Biochemist: The target is an anti-sigma factor antagonist from Tindallia: MNYEIQNGVLTFKFQYNPTASNINEFLKYMYQIIDTKEIYDEVVMDFSEVQYVDSTGITFLIGIYRYLSKMKKSFRIINARKEIVDLFEIVNMTNLFQVNY

The starting design is an 84-residue minibinder: MSFLERNRERYRATMAEYQAEIDKLPPGSPEDREKIDEMEETALSLAAEALSGDPEFAKKYGGSISALVKAQIEYFRERRAAAQ

Where do they meet?

Structural biologist: Mainly along the binder's third helix, with contributions from the first two. The target offers a hydrophobic patch, including Ile58, Ile62, Leu87, Phe88, Ile90, Val91 and Met93, bordered by Glu83, Asp86, Glu89 and Arg66. Every structure and effect here is computed; none comes from a binding measurement.

Biochemist: What does the first step, Y61R+I65A, do?

Structural biologist: Both positions lie in helix 3. Tyr61 rests against the target's Tyr52, Glu83 and Leu87 and hydrogen-bonds to Glu83, while Ile65 meets its Leu87, Ile90 and Val91. Predicted binding is far weaker, and no reliable pose emerges. Removing two sources of hydrophobic packing is a plausible cause, though their shares can't be separated.

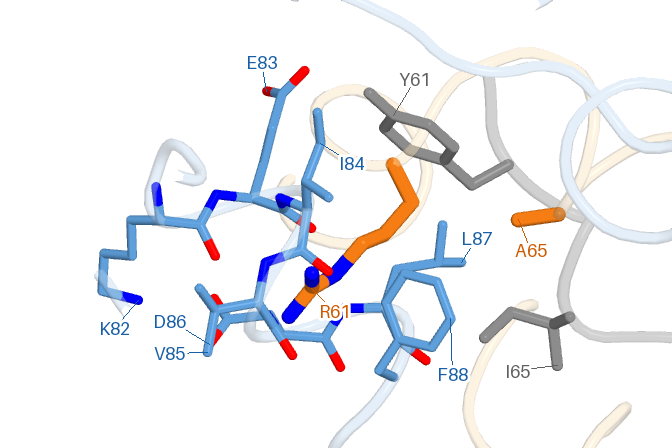
Y61R+I65A is overlaid on the earlier pose, with old side chains gray, new ones orange and target residues, including Glu83 and Leu87, blue. The close-ups each come from a single predicted structure, whose polar contacts are dashed; a bond that most other predictions lack is treated as absent in the text.

Biochemist: And S64M?

Structural biologist: Ser64, in helix 3, hydrogen-bonds to the backbone of the target's Ser55 and touches its Leu87. The modelled interface deteriorates sharply, leaving the binder without a convincing placement. Methionine's side chain cannot donate that hydrogen bond, which may be the problem.

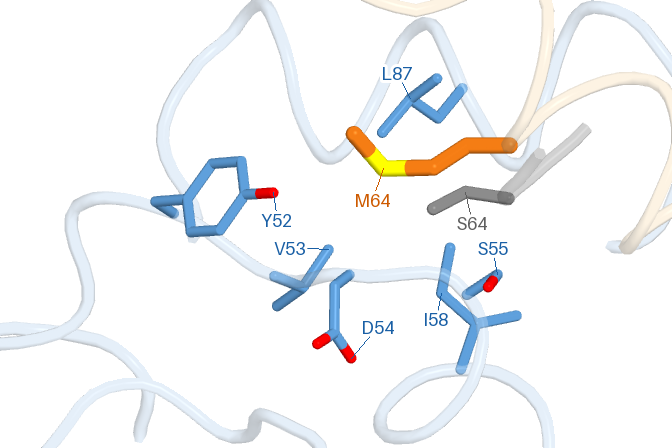
S64M is shown near the target's Asp54, Ser55 and Leu87.

Biochemist: What about R12K+G63P?

Structural biologist: Arg12, in helix 1, lies against the target's Asn92, and Gly63, in helix 3, grazes its Ser55. This variant is predicted to bind more tightly, so both edits carry forward. Lys12 and Pro63 make the same contacts as before, which leaves the gain unexplained. Proline might stiffen the local backbone, but neither edit is isolated.

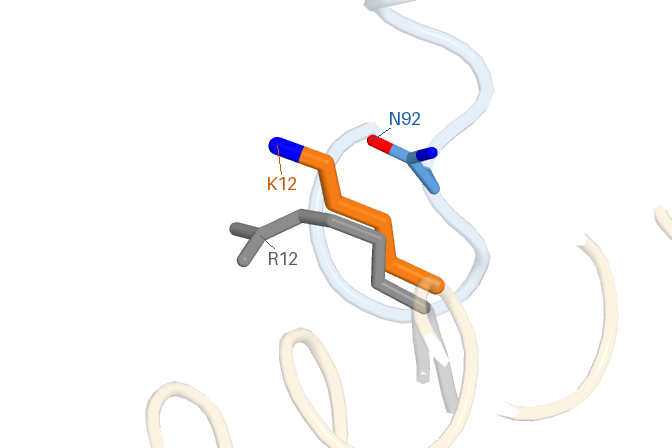
R12K appears beside the target's Asn92.

Biochemist: How does Q72N+R79W compare with that design?

Structural biologist: In helix 3, Gln72 hydrogen-bonds to the backbone of the target's Val91 and touches its Met93; Arg79 has no consistent partner. Predicted binding is weaker, and the pair is dropped. Asn72 keeps both contacts and Trp79 finds none. Elsewhere, the binder's Ser64, Tyr75 and Glu78 lose polar links to the target's Val53, Ser69 and Lys70, respectively, so the helix may settle differently.

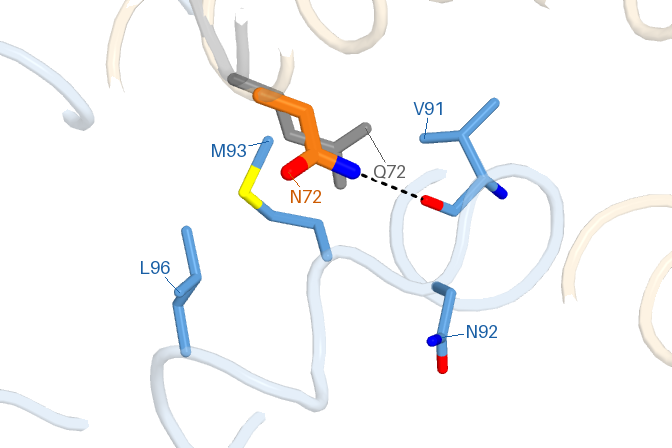
Q72N is shown with the target's Val91, Asn92, Met93 and Leu96.

Biochemist: What happens with L4K+P27L+I65V?

Structural biologist: Leu4, in helix 1, touches the target's Asp86 and Ile90. Pro27 sits in a loop without lasting target contact, and Ile65 meets the target's Leu87, Ile90 and Val91. The modelled interface improves, and all three edits join the best design so far. Lys4 forms a salt bridge with the target's Asp86, despite its Lys82 nearby. Val65 retains only the Ile90 contact, and Leu27 stays unengaged. The new charge pair is a plausible contributor, but credit belongs to the combination.

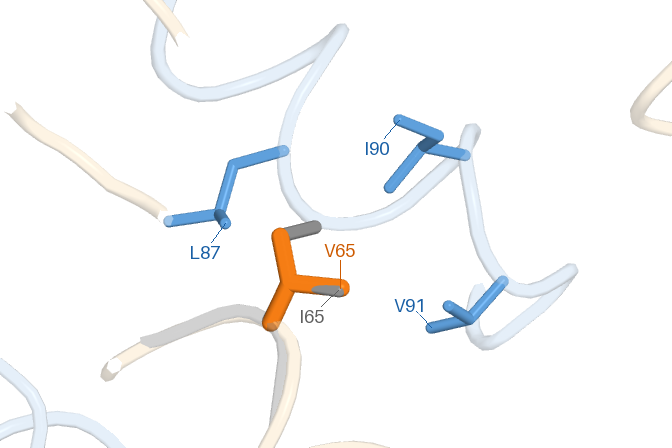
I65V is drawn against the target's Leu87, Ile90 and Val91.

Biochemist: And R8K+E78Q?

Structural biologist: Arg8, in helix 1, leans on the target's Glu89, while Glu78, in helix 3, forms salt bridges with its Arg66 and Lys70. The step is predicted to be deleterious and isn't kept. Both replacements only brush the target, and the binder's Tyr75 loses hydrogen bonds to the target's Tyr65 and Ser69. Lysine's shorter reach and the missing negative charge could each matter.

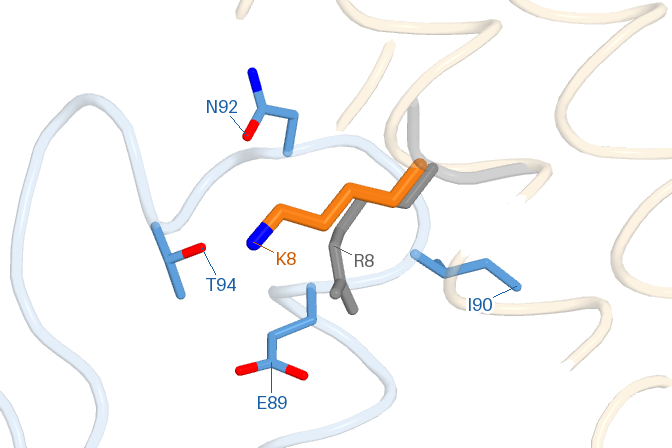
R8K appears near the target's Glu89, Ile90 and Asn92.

Biochemist: What does L68R do?

Structural biologist: Leu68 projects from helix 3 among the target's Ile58, Ile62, Leu87, Phe88, Val91 and Met93. The variant is predicted to bind far more weakly, so leucine stays. No dependable pose remains, probably because arginine would bury a charge in a greasy pocket with nothing to compensate it.

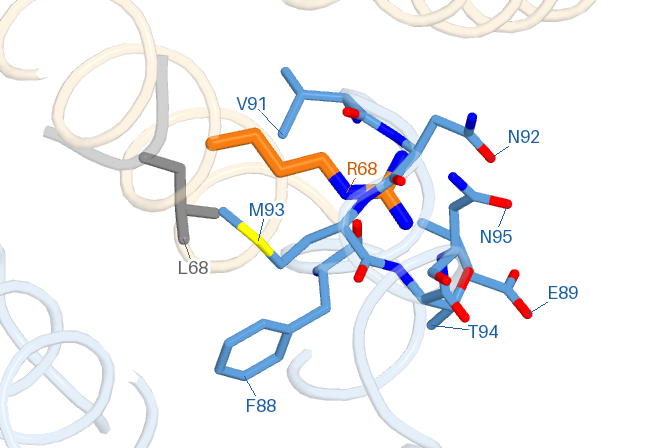
L68R is overlaid on the earlier pose near the target's Phe88, Val91 and Met93.

Biochemist: How about A47L+V65I+E74F?

Structural biologist: Ala47, in helix 2, just reaches the target's Val91. In helix 3, Val65 touches the target's Ile90 and Glu74 skims its Arg66. Predicted binding is much weaker, and none is retained. Leu47 now contacts the target's Ile90 and Val91, Ile65 adds its Leu87, and Phe74 lies against its Arg66. However, the binder's Ala67 loses the target's Ser55, and Tyr75 loses its bond to the target's Ser69. The added bulk may disturb the fit elsewhere.

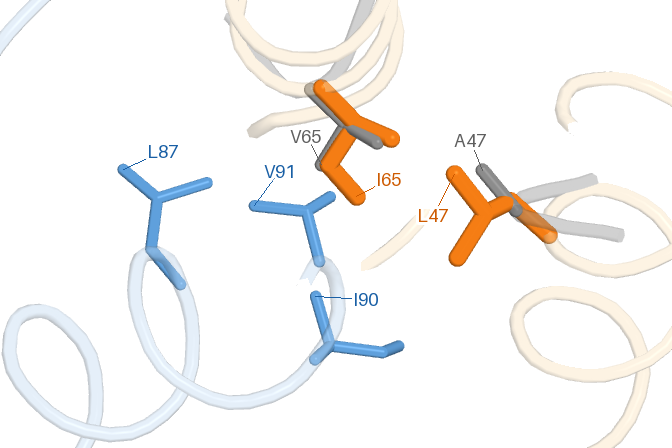
V65I and A47L are shown with the target's Leu87, Ile90 and Val91.

Biochemist: What comes of R8N+Y11M+Y61L?

Structural biologist: In helix 1, Arg8 touches the target's Glu89 and Tyr11 its Val91. Tyr61 still packs against the target's Tyr52 and Leu87 and bonds to its Glu83. The modelled interface deteriorates severely, and the edits are discarded. With no trustworthy pose, I can only suspect the combined loss of two aromatic rings, a hydrogen bond and a charge.

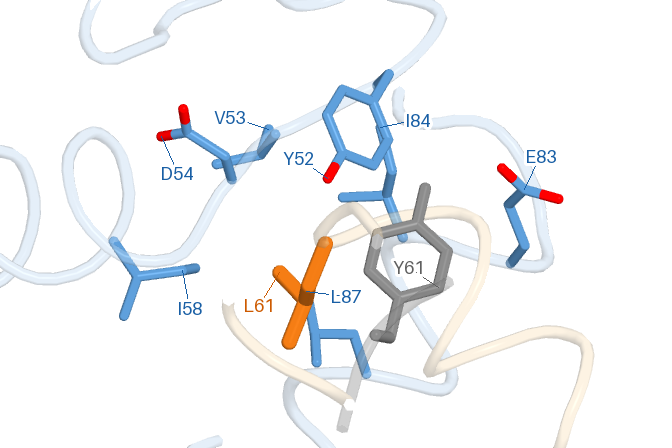
Y61L is overlaid on the earlier pose near the target's Tyr52, Glu83 and Leu87.

Biochemist: And Y75I?

Structural biologist: Tyr75, in helix 3, contacts the target's Tyr65, Arg66 and Leu96 and hydrogen-bonds to its Tyr65 and Ser69. The edit is predicted to be beneficial and enters the best design so far. Ile75 keeps the packing without those bonds, while the binder's Arg79 gains a hydrogen bond to the target's Tyr65. A compact hydrophobic side chain seems to suit this spot, perhaps by making room for Arg79.

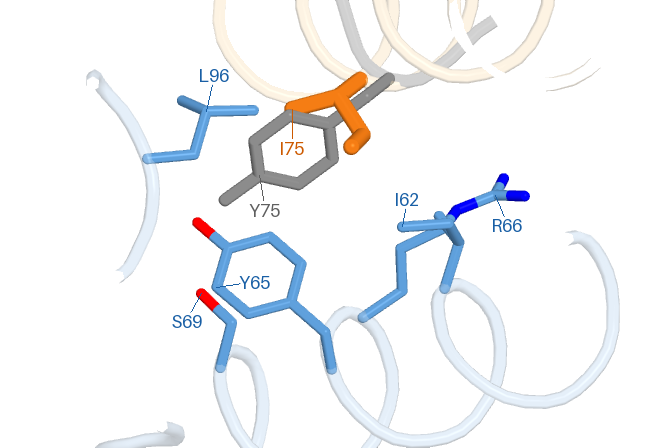
Y75I is drawn among the target's Tyr65, Arg66, Ser69 and Leu96.

Biochemist: How does S64A+Q72L+E74Y fare?

Structural biologist: Ser64 and Gln72 bond to the target's backbone at Ser55 and Val91, respectively, and Glu74 grazes its Arg66. This variant is predicted to bind more weakly and is set aside. Ala64 touches the target's Leu87, Leu72 its Met93 and Leu96, and Tyr74 its Arg66. The binder's Glu78 also gains a salt bridge to the target's Lys70. These contacts apparently don't repay the lost backbone hydrogen bonds.

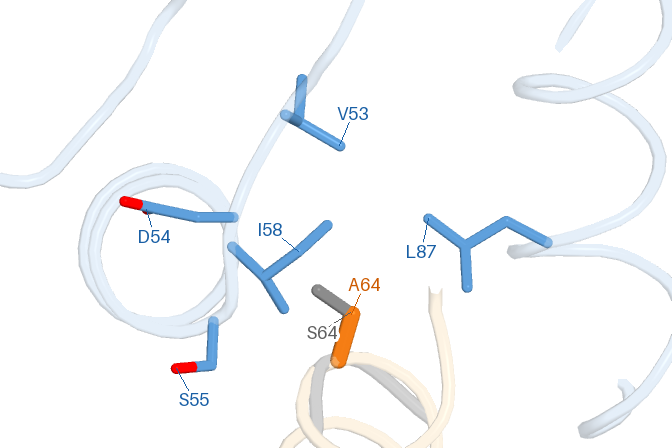
S64A appears with the target's Ser55, Ile58 and Leu87.

Biochemist: What about R8K+L68W?

Structural biologist: Arg8 has a salt bridge with the target's Glu89, and Leu68 fills the hydrophobic pocket. The modelled interface deteriorates, so both originals stay. Lys8 touches Glu89 without the bridge. Trp68 reaches the target's Leu96 and Phe97 and bonds to its backbone at Phe88 and Ile90, but gives up its Ile58, Val91 and Met93. The ring may fit less well, although R8K, now in two weaker combinations, could also be responsible.

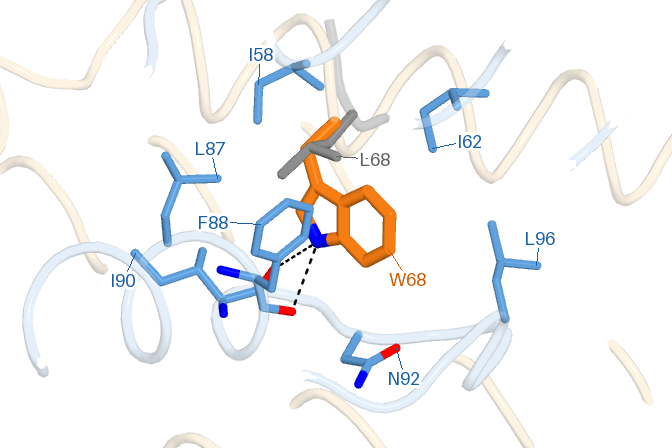
L68W is shown among the target's Ile62, Leu87, Phe88, Ile90 and Leu96.

Biochemist: And S64I?

Structural biologist: Ser64 still bonds to the backbone of the target's Ser55 and touches its Leu87. Predicted binding is weaker, and serine remains. Ile64 contacts the target's Asp54, Ser55, Ile58 and Leu87 but makes no hydrogen bond, while the binder's Ala50 and Leu51 lose the target's Ile90. Extra packing here seems a poor substitute for a polar anchor.

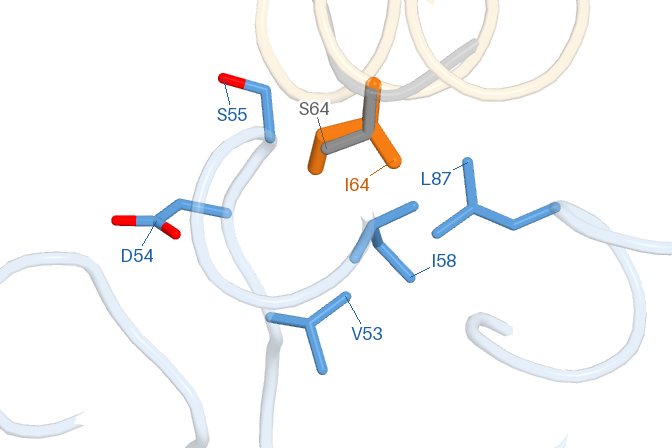
S64I is drawn beside the target's Asp54, Ser55, Ile58 and Leu87.

Biochemist: What does Y61I+P63L do?

Structural biologist: Tyr61 spans the target's Tyr52, Glu83 and Leu87, whereas Pro63 only skims its Ser55. The pair is predicted to be strongly deleterious and is dropped. Ile61 keeps just the Leu87 contact, Leu63 remains marginal, and the binder's Ala50, Phe57 and Val65 each lose some packing. Losing tyrosine's ring and hydroxyl is a likely cause, though removing proline may contribute.

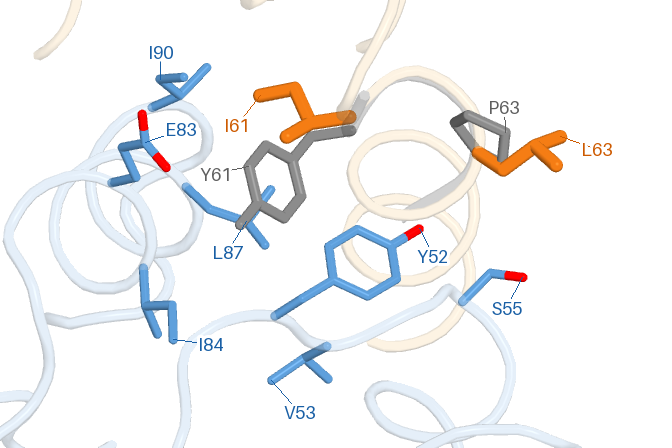
Y61I+P63L appears with the target's Tyr52, Ser55, Glu83 and Leu87.

Biochemist: And S64Q?

Structural biologist: This again replaces the serine bonded to the target's Ser55 backbone. Predicted binding is about the same, so the best design so far keeps serine. Gln64 hydrogen-bonds to the target's Tyr52 and Val53 backbone and touches the same neighbours that isoleucine does. Since methionine is similar in size, hydrogen bonding appears to matter more here than smallness.

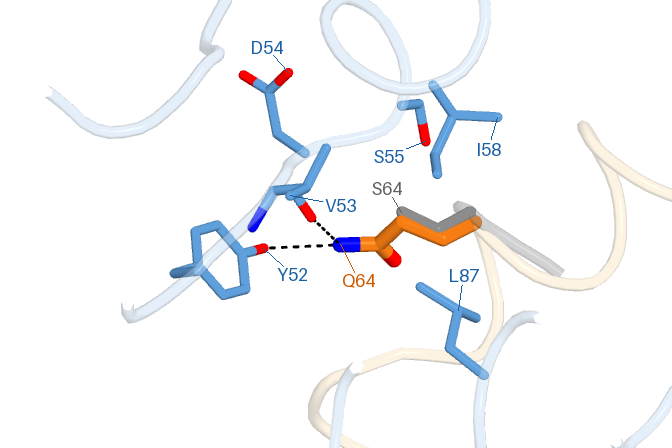
S64Q is shown with the target's Tyr52, Val53, Ser55 and Leu87.

Biochemist: What happens with A47Y?

Structural biologist: Ala47 makes only glancing contact with the target's Val91. The variant is predicted to bind much more weakly and isn't kept. Tyr47 presses against the target's Ile90 and Val91 and bonds to their backbone, but the binder's Leu51 and Phe57 lose the target's Ile90 and Glu83, respectively. As with leucine here, a larger side chain may wedge neighbouring surfaces apart.

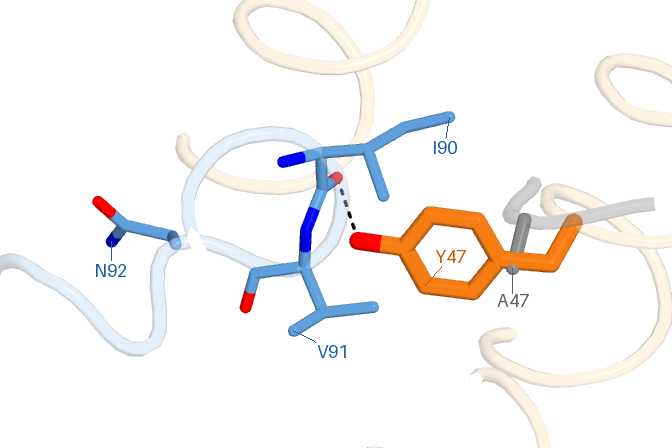
A47Y is drawn near the target's Ile90, Val91 and Asn92.

Biochemist: How about Y11D+E74D?

Structural biologist: Tyr11 covers the target's Val91 and Asn92, and Glu74 scarcely reaches its Arg66. The modelled interface deteriorates greatly, and neither edit carries forward. The binder adopts a different pose, with neither aspartate holding a target contact. I suspect the exchange of an aromatic ring for a charge beside Val91, but that edit isn't isolated.

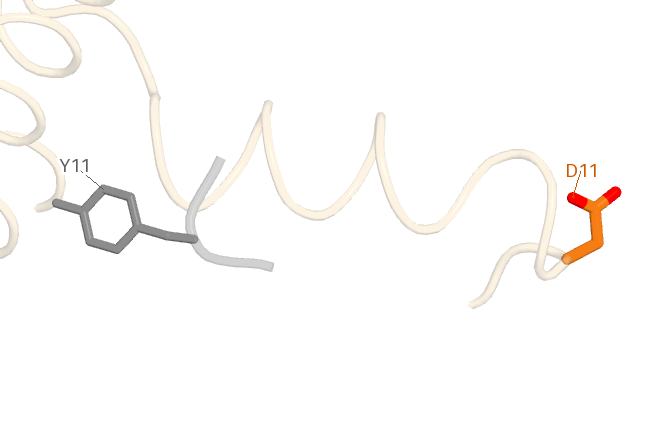
Y11D is shown with the old binder overlaid on the new pose and no target residue close enough to draw.

Biochemist: And K60I?

Structural biologist: Lys60, in helix 3, touches the target's Tyr52 and forms a salt bridge with its Glu83. The edit is predicted to be roughly neutral, and lysine stays. Ile60 has no steady partner, the binder's Tyr61 loses its bond to Glu83, and contact with the target's Ile90 passes from the binder's Ala50 and Leu51 to Phe57. Both polar links to Glu83 therefore seem dispensable, perhaps offset by repacking.

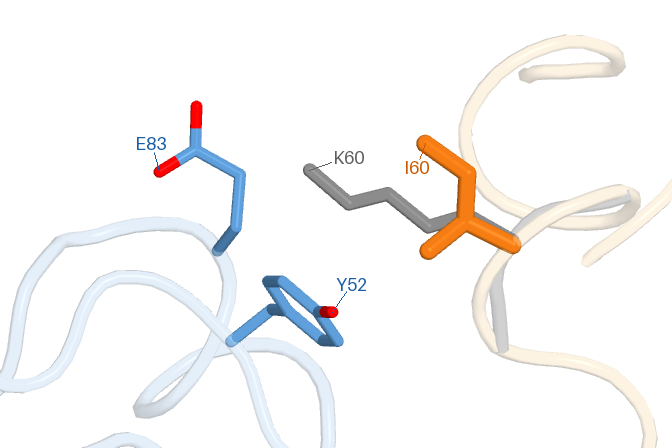
K60I appears beside the target's Tyr52 and Glu83.

Biochemist: What does Y61W+I75R+E78K do?

Structural biologist: Tyr61 meets the target's Tyr52, Glu83 and Leu87; Ile75 meets its Tyr65, Arg66 and Leu96; and Glu78 pairs with that Arg66. Predicted binding is far weaker, and the step is discarded. Trp61 adds the target's Val53 and Ile84 but loses the Glu83 hydrogen bond. Arg75 retains only the Leu96 contact, and Lys78 lies against Arg66. Repulsion from that target arginine is plausible, though tryptophan may share the blame.

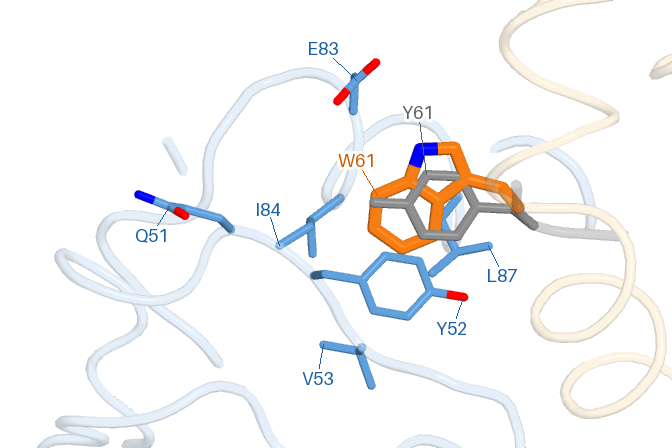
Y61W is drawn among the target's Tyr52, Val53, Glu83, Ile84 and Leu87.

Biochemist: Which design is best overall?

Structural biologist: The one carrying L4K+R12K+P27L+G63P+I65V+Y75I, which is predicted to bind far more tightly than the start, with a confidently modelled interface: MSFKERNRERYKATMAEYQAEIDKLPLGSPEDREKIDEMEETALSLAAEALSGDPEFAKKYGPSVSALVKAQIEIFRERRAAAQ

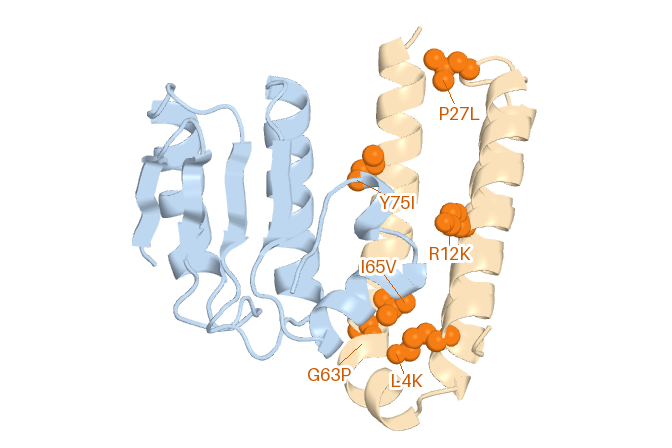
The final complex shows the target in pale blue and the binder in pale orange, with side chains that differ from the start as orange spheres.

Biochemist: What does this target want from a binder?

Structural biologist: The predictions favor a hydrophobic centre on the binder, with Leu68 in the pocket, a compact Ile75 further along, and a small Ala47. Aromatic Tyr11 and Tyr61 appear to support it, though they change only in combinations. Position 64 prefers a side chain that hydrogen-bonds to the target's backbone, either serine or glutamine, and Gln72 may serve similarly.

At the rim, the favored design pairs Lys4, Arg8 and Glu78 with the target's Asp86, Glu89 and Arg66, although their individual value is uncertain and the Lys60 salt bridge looks optional. The predictions argue against charge at binder position 68, bulk at 47, nonpolar side chains at 64 and, more tentatively, positive charge facing the target's Arg66. They favor a close fit across the whole surface over extra contacts at one spot.